# Minibinder design against a GspH domain protein

The target is a general secretion pathway GspH domain-containing protein from unclassified Candidatus Bathyarchaeota.

Target sequence: MPSVSLDFFYSFLTMMIVGTILTASFASHANLVRETSEINELNEILVKVASKAEEALSSAVEHGGTVSVVIQLPPKIGNRDYWIRLANDSSRAWVEAGFGRTPRSEDQSYRVYLPGGVSASGTFEGRYSRALLICSLNGSVPQITISRVE

Starting binder sequence: DQAHFFFHILVKLLIAKISVLKKELKQLQDQVNKSKDSQIKQFLKKQIKQVKANIQILMMALILVLRQMERMQRRMRRRRRRRRRRRRRRRR

Folding the sequences together gives this model.
Amino acid sequence: MPSVSLDFFYSFLTMMIVGTILTASFASHANLVRETSEINELNEILVKVASKAEEALSSAVEHGGTVSVVIQLPPKIGNRDYWIRLANDSSRAWVEAGFGRTPRSEDQSYRVYLPGGVSASGTFEGRYSRALLICSLNGSVPQITISRVE
Amino acid sequence: DQAHFFFHILVKLLIAKISVLKKELKQLQDQVNKSKDSQIKQFLKKQIKQVKANIQILMMALILVLRQMERMQRRMRRRRRRRRRRRRRRRR
């Protein structure tokens, strides 16, 4: 029966195509939710470190001494490693973060700027969980570093 | 019968999934507008493109299901008309 066989074939094909599309849609949406959550968590860590760095810098300048701060951070974001780096150029200083074990020039990174006129350095790997910020004055120039707690 | 029941379920699933993705799209668009970091904006815009493509594919799938259901309904109406004509001839 050609018309009955054709109707069954089109119904079966429609079910297969739509079932495949739904499965792919669920997988794509799950990946999107995971990726967005990971970026949001990295940004929260970045902002937290920047906030603590600003507080330490302000305290060191006010008191004219050395300030140290320990920050408790998650060892991973989901199943991903991450890193945090402090850096500066001639005009600006910043806190930088990205995924992976260590910073790589080809990889995406994100940054939050610190007040200008600051010497900033050091790299921290998230797997160590406890980050140490040390802020001091080098003459009249504030200096801040990030490292792991030993 | 069973095929019609499964298509009805697929329509409900497709409509529900499209609704969820449209809500997610709006949330992502709001996040782009609120974000100050250009790299995070770029990432979110990439996610928006993926959600839009997913919605378009699901809308096409919904059209396919609805058209197949309409074909099945037209076939059922033709069968009922033929049965009615046969019963009327037998009554003579």

All structures here are models, and the binding effects estimated from them have not been tested by experiment.

Design 1. With L10W+Q39Y in the binder, computed binding goes down. In the first helix, W10 keeps leucine's contact with target V18 and also reaches M15 and G19. In the second, Y39 lies against target Q108 and Y110 but lacks glutamine's hydrogen bond to Q108. Binder N54 also switches from target S25 to S28, so the larger rings may shift the fit.

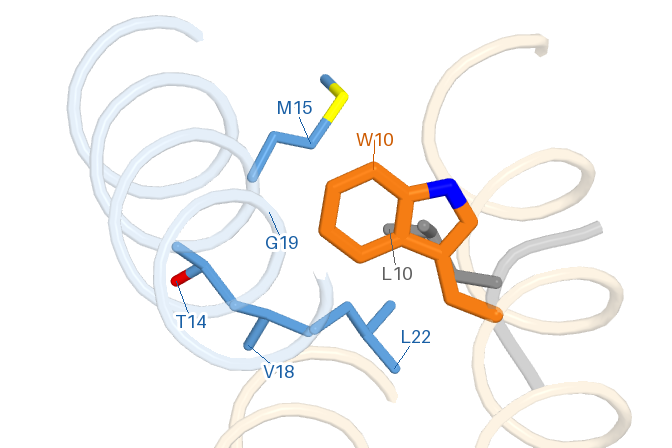
L10W near target M15, V18 and G19, with the old side chain gray, the new one orange and target residues blue. These views use one predicted model apiece and draw its polar contacts as dashes; the text goes by what most predictions agree on, which may be fewer bonds.

Design 2. F6L leaves predicted affinity about the same, and the starting binder remains the running best. Leucine rests on target M15 as phenylalanine does, suggesting that this first-helix contact needs no aromatic ring.

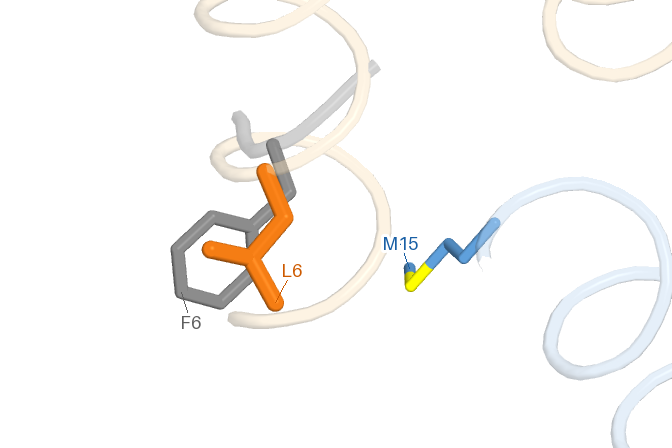
F6L beside target M15.

Design 3. F6W+R75Y scores level with the running best and is not kept. W6 still meets target M15. Late in the second helix, Y75 gives up arginine's salt bridge to target D7 and contacts V4 instead. Either that bridge contributes little or the new packing makes up for it.

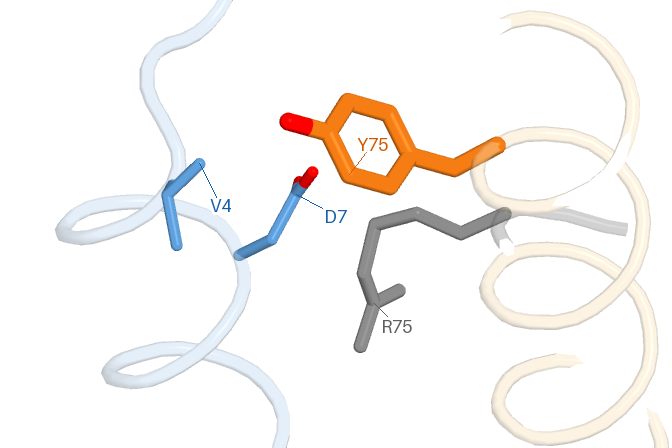
R75Y with target V4 and D7.

Design 4. Q39F+I40Q+Q50Y is predicted to diminish binding sharply. In the running best, binder Q39 hydrogen-bonds to target Q108, I40 sits against target N43 and Y110, and Q50 only grazes target L32. The variant cannot be placed reliably, so its contacts are unknown. Removing both a hydrogen-bonding group and a hydrophobic neighbor near target Y110 is one possible cause.

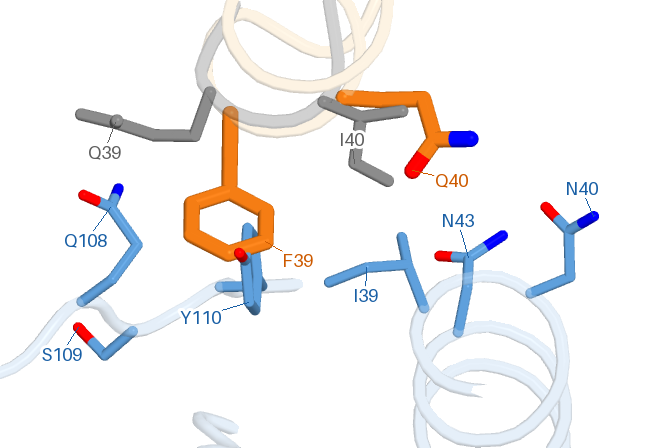
Q39F+I40Q laid onto the earlier design's pose, near target N43, Q108 and Y110.

Design 5. Q47N+I57M+V65I, all in the second helix, scores far below the running best. M57 and I65 keep their predecessors' contacts with target I21 and V18, respectively. N47 still touches target L32 but loses the hydrogen bond to E35, perhaps because it is shorter. Binder Q39 also loses its bond to target Q108, and binder I40 leaves target N43. The drop cannot be assigned to any one change.

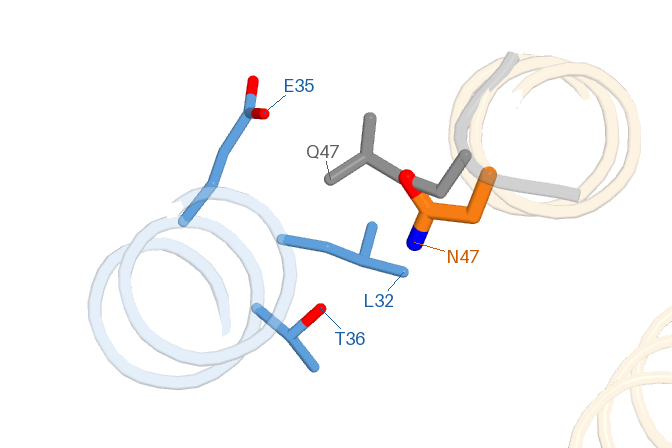
Q47N with target L32, E35 and T36.

Design 6. Predicted affinity decreases steeply with L14M+Q39S+N54Y. M14 holds target V18 but not L22, while S39 preserves the bond to target Q108. Y54 loses asparagine's hydrogen bond to target S25 and lies against S28 and H29. Binder I57 and L58 come away from target I21 and S25, suggesting that the bulky ring props the helices apart. New hydrogen bonds elsewhere do not make up the loss.

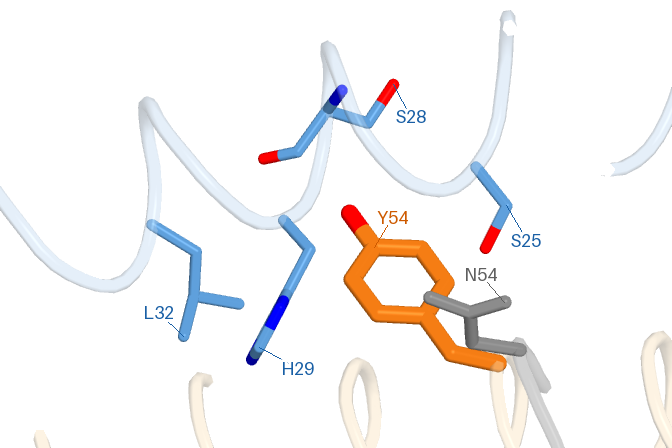
N54Y with target S25, S28 and H29.

Design 7. Under L10I+L58V+L64F, computed binding goes far down. Originally, binder L10 contacts target V18, L58 contacts target S25, and L64 only brushes target T14. Branching near the backbone at 10 and 58 could hinder helix packing, but the modeled placement is too uncertain to explain the result.

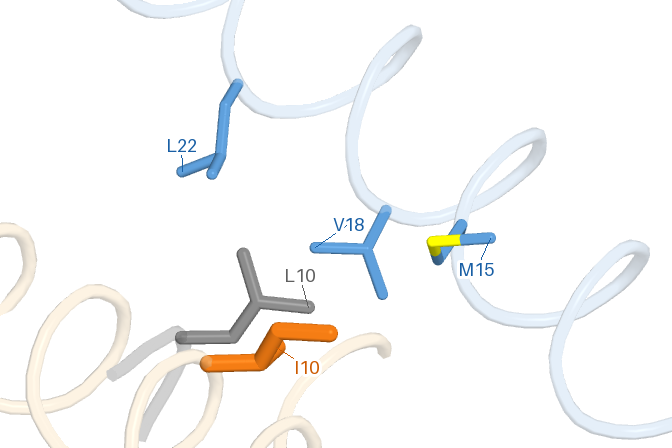
L10I near target M15, V18 and L22.

Design 8. F43D alone is predicted to diminish binding. The phenylalanine, in the second helix, covers target E35, T36 and I39. Aspartate leaves that patch and hydrogen-bonds to target Q108 and Y110. These bonds apparently cannot replace the ring's broad packing, and a negative charge near target E35 may add to the cost.

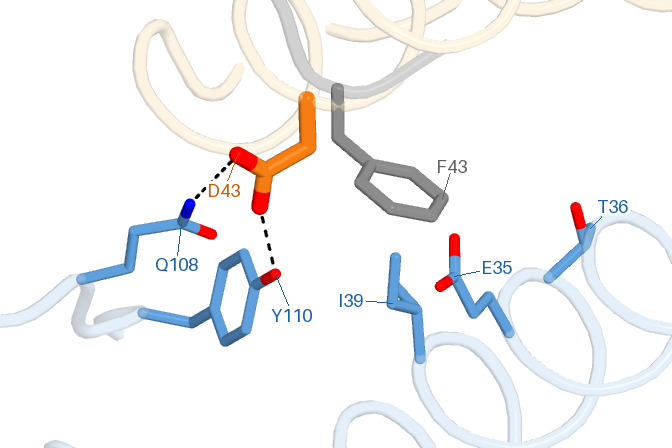
F43D with target E35, T36, I39, Q108 and Y110.

Design 9. With F7L, predicted affinity is essentially unchanged, and the change is not kept. In the first helix, phenylalanine spans target S11, T14 and M15, whereas leucine reaches only M15. Hydrophobic contact with the methionine seems sufficient.

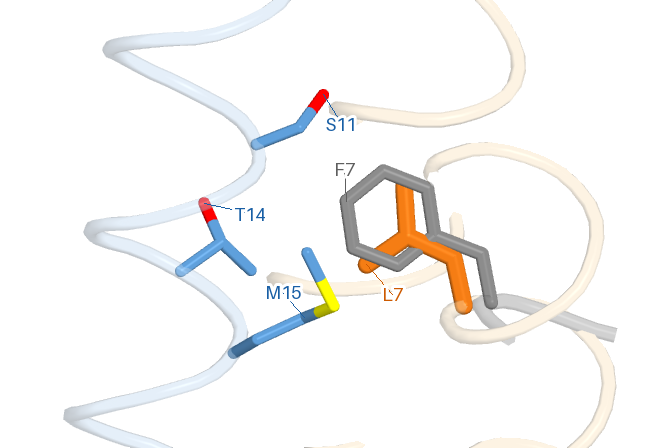
F7L with target S11, T14 and M15.

Design 10. F7Q+L21V+M72E scores far below the running best. Q7 leaves target T14 and M15 and scarcely reaches S11, and the shorter V21 loses leucine's contact with target H29. E72 bonds to target S11, which methionine only grazes, but binder Q68 loses its own bond there, and binder K17 loses its bond to target H29. Weaker packing along the first helix is a plausible cause.

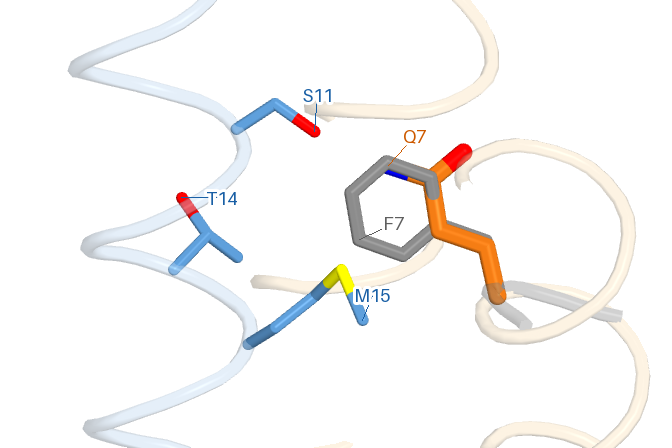
F7Q with target S11, T14 and M15.

Design 11. Computed binding holds steady with K34A+Q68E+R86G, which is not kept. Binder positions 34 and 86 make no lasting target contact before or after. E68 retains glutamine's hydrogen bond to target S11 and trades packing on Y10 for T14, so even an acidic side chain appears tolerable here.

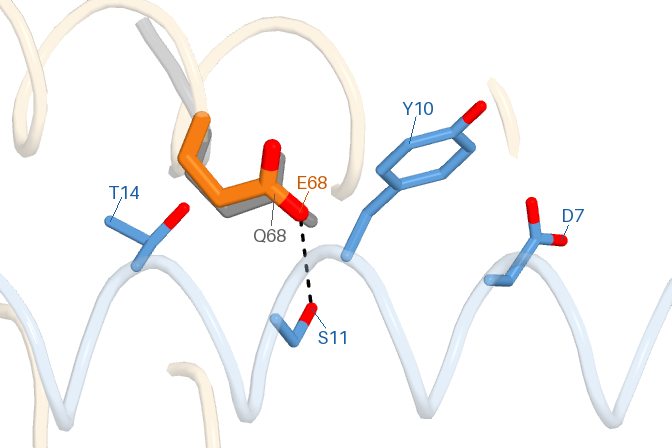
Q68E with target D7, Y10, S11 and T14.

Design 12. E24T+I57S is predicted to boost binding and becomes the running best. In the first helix, glutamate rests on target L32, whereas T24 hydrogen-bonds to target H29, and binder L28 now covers L32. In the second, S57 gives up most of isoleucine's contact with target I21, while binder N54 gains a bond to the backbone of target S25. The smaller side chains may let the helices settle closer, though neither change is tried alone.

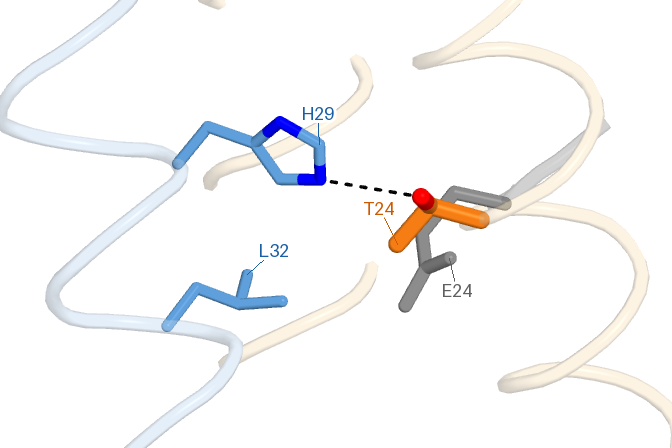
E24T with target H29 and L32.

Design 13. F7L, now on the new running best, again makes little difference to predicted affinity and is not kept. Leucine retains target M15 and gives up S11 and T14. Binder L10 and L14 gain contacts with target M15 and V18, respectively, which may compensate.

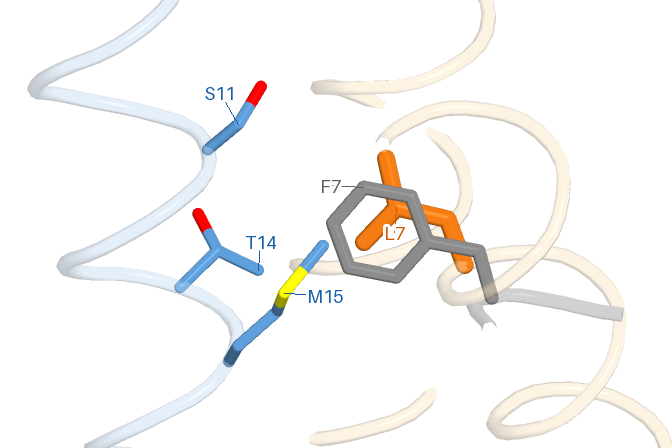
F7L near target S11, T14 and M15.

Design 14. Predicted affinity increases with I40L, which is carried forward. Isoleucine touches target I39, N43 and Y110, while leucine touches only Y110, so the contacts do not explain the gain. Leucine's greater preference for a helix may help steady this end of the second helix.

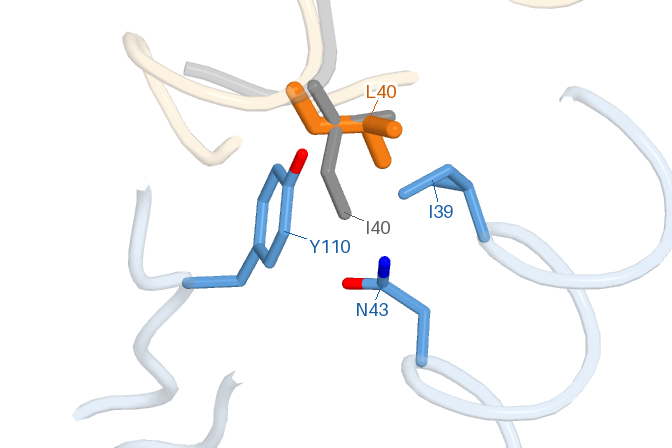
I40L with target I39, N43 and Y110.

Design 15. With L44Y+Q50K+Q68R, computed binding goes up, and all three are carried forward. Y44 hydrogen-bonds to target N40, where leucine has no stable contact. K50 replaces a glancing contact with target L32 by a salt bridge to E35. R68 trades the hydrogen bond to target S11 for a salt bridge to D7 and still lies along Y10, S11 and T14. Binder L40 also picks up target N43. Matching positive charges to the target's acids probably helps, but each change's share is unknown.

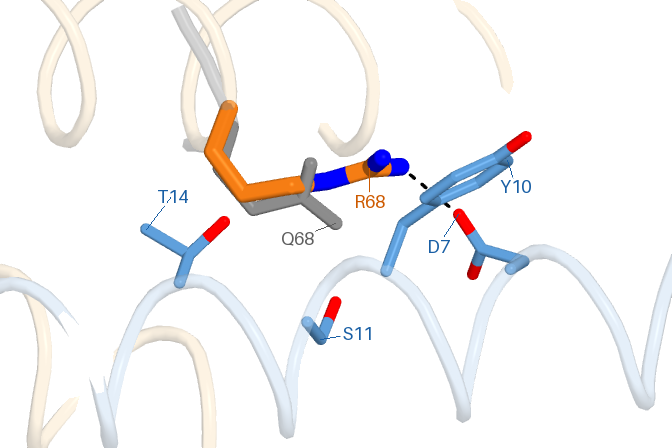
Q68R with target D7, Y10, S11 and T14.

Design 16. N54H scores below the running best. Asparagine hydrogen-bonds to both the side chain and the backbone of target S25, while histidine loses these bonds and rests on S28. As with tyrosine in design 6, a ring seems unable to reproduce the small amide's fit.

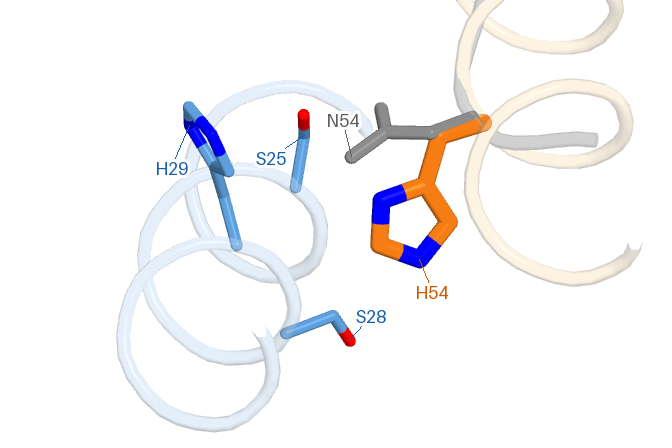
N54H with target S25, S28 and H29.

Design 17. Predicted affinity decreases with Q39S+Q47K+L58A. S39 keeps the bond to target Q108 but no longer packs against it. K47 replaces glutamine's hydrogen bonds to target E35 and T36 with a salt bridge to E35, and binder K50 loses its own bridge, suggesting that the lysines compete. A58 leaves target S25 and only skims I21, while binder K17 moves from target F26 to S25. Any of these losses could contribute.

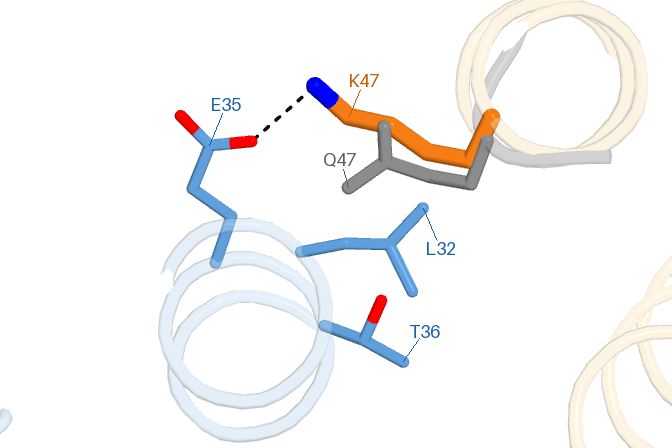
Q47K with target L32, E35 and T36.

The best overall is design 15, which carries E24T+I40L+L44Y+Q50K+I57S+Q68R. Its predicted binding is far above that of the start, and its interface is modeled with confidence.

Final binder sequence: DQAHFFFHILVKLLIAKISVLKKTLKQLQDQVNKSKDSQLKQFYKKQIKKVKANIQSLMMALILVLRRMERMQRRMRRRRRRRRRRRRRRRR

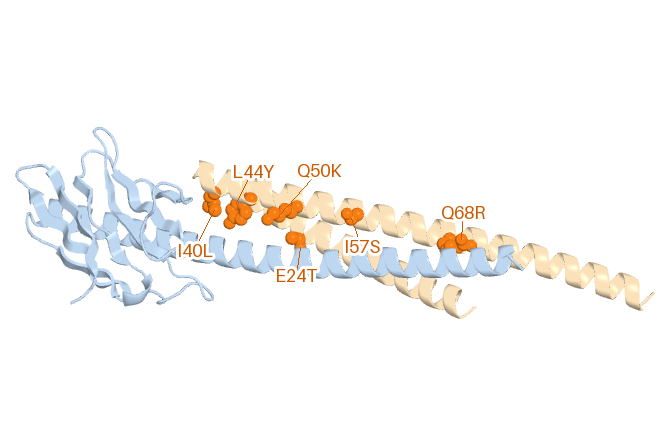
The whole final complex, with the target pale blue, the binder pale orange and side chains that differ from the start as orange spheres.

The predictions favor a two-helix binder that covers the target's nonpolar stretch with hydrophobic side chains: binder 6 and 7 on target M15, binder 10, 61 and 65 on target V18, and binder 14 on target L22. Leucine serves about as well as phenylalanine at 6 or 7. Near target H29, the best design uses binder K17 and T24 for hydrogen bonds and L21 for packing.

On the second helix, single changes give the clearest preferences: a small amide at binder 54 for target S25, phenylalanine over aspartate at 43 for the patch around target I39, and leucine over isoleucine at 40. Combined changes give less certain support for a small residue at 57, tyrosine at 44 for target N40, and positive charges at 50 and 68 for target E35 and D7.

The predictions argue against a ring at binder 54 or an acid at 43. Replacing Q39, Q47 or L58, or making position 7 polar, also accompanies lower computed binding, though only in combination with other changes. Extra hydrogen bonds do not reliably pay for lost packing.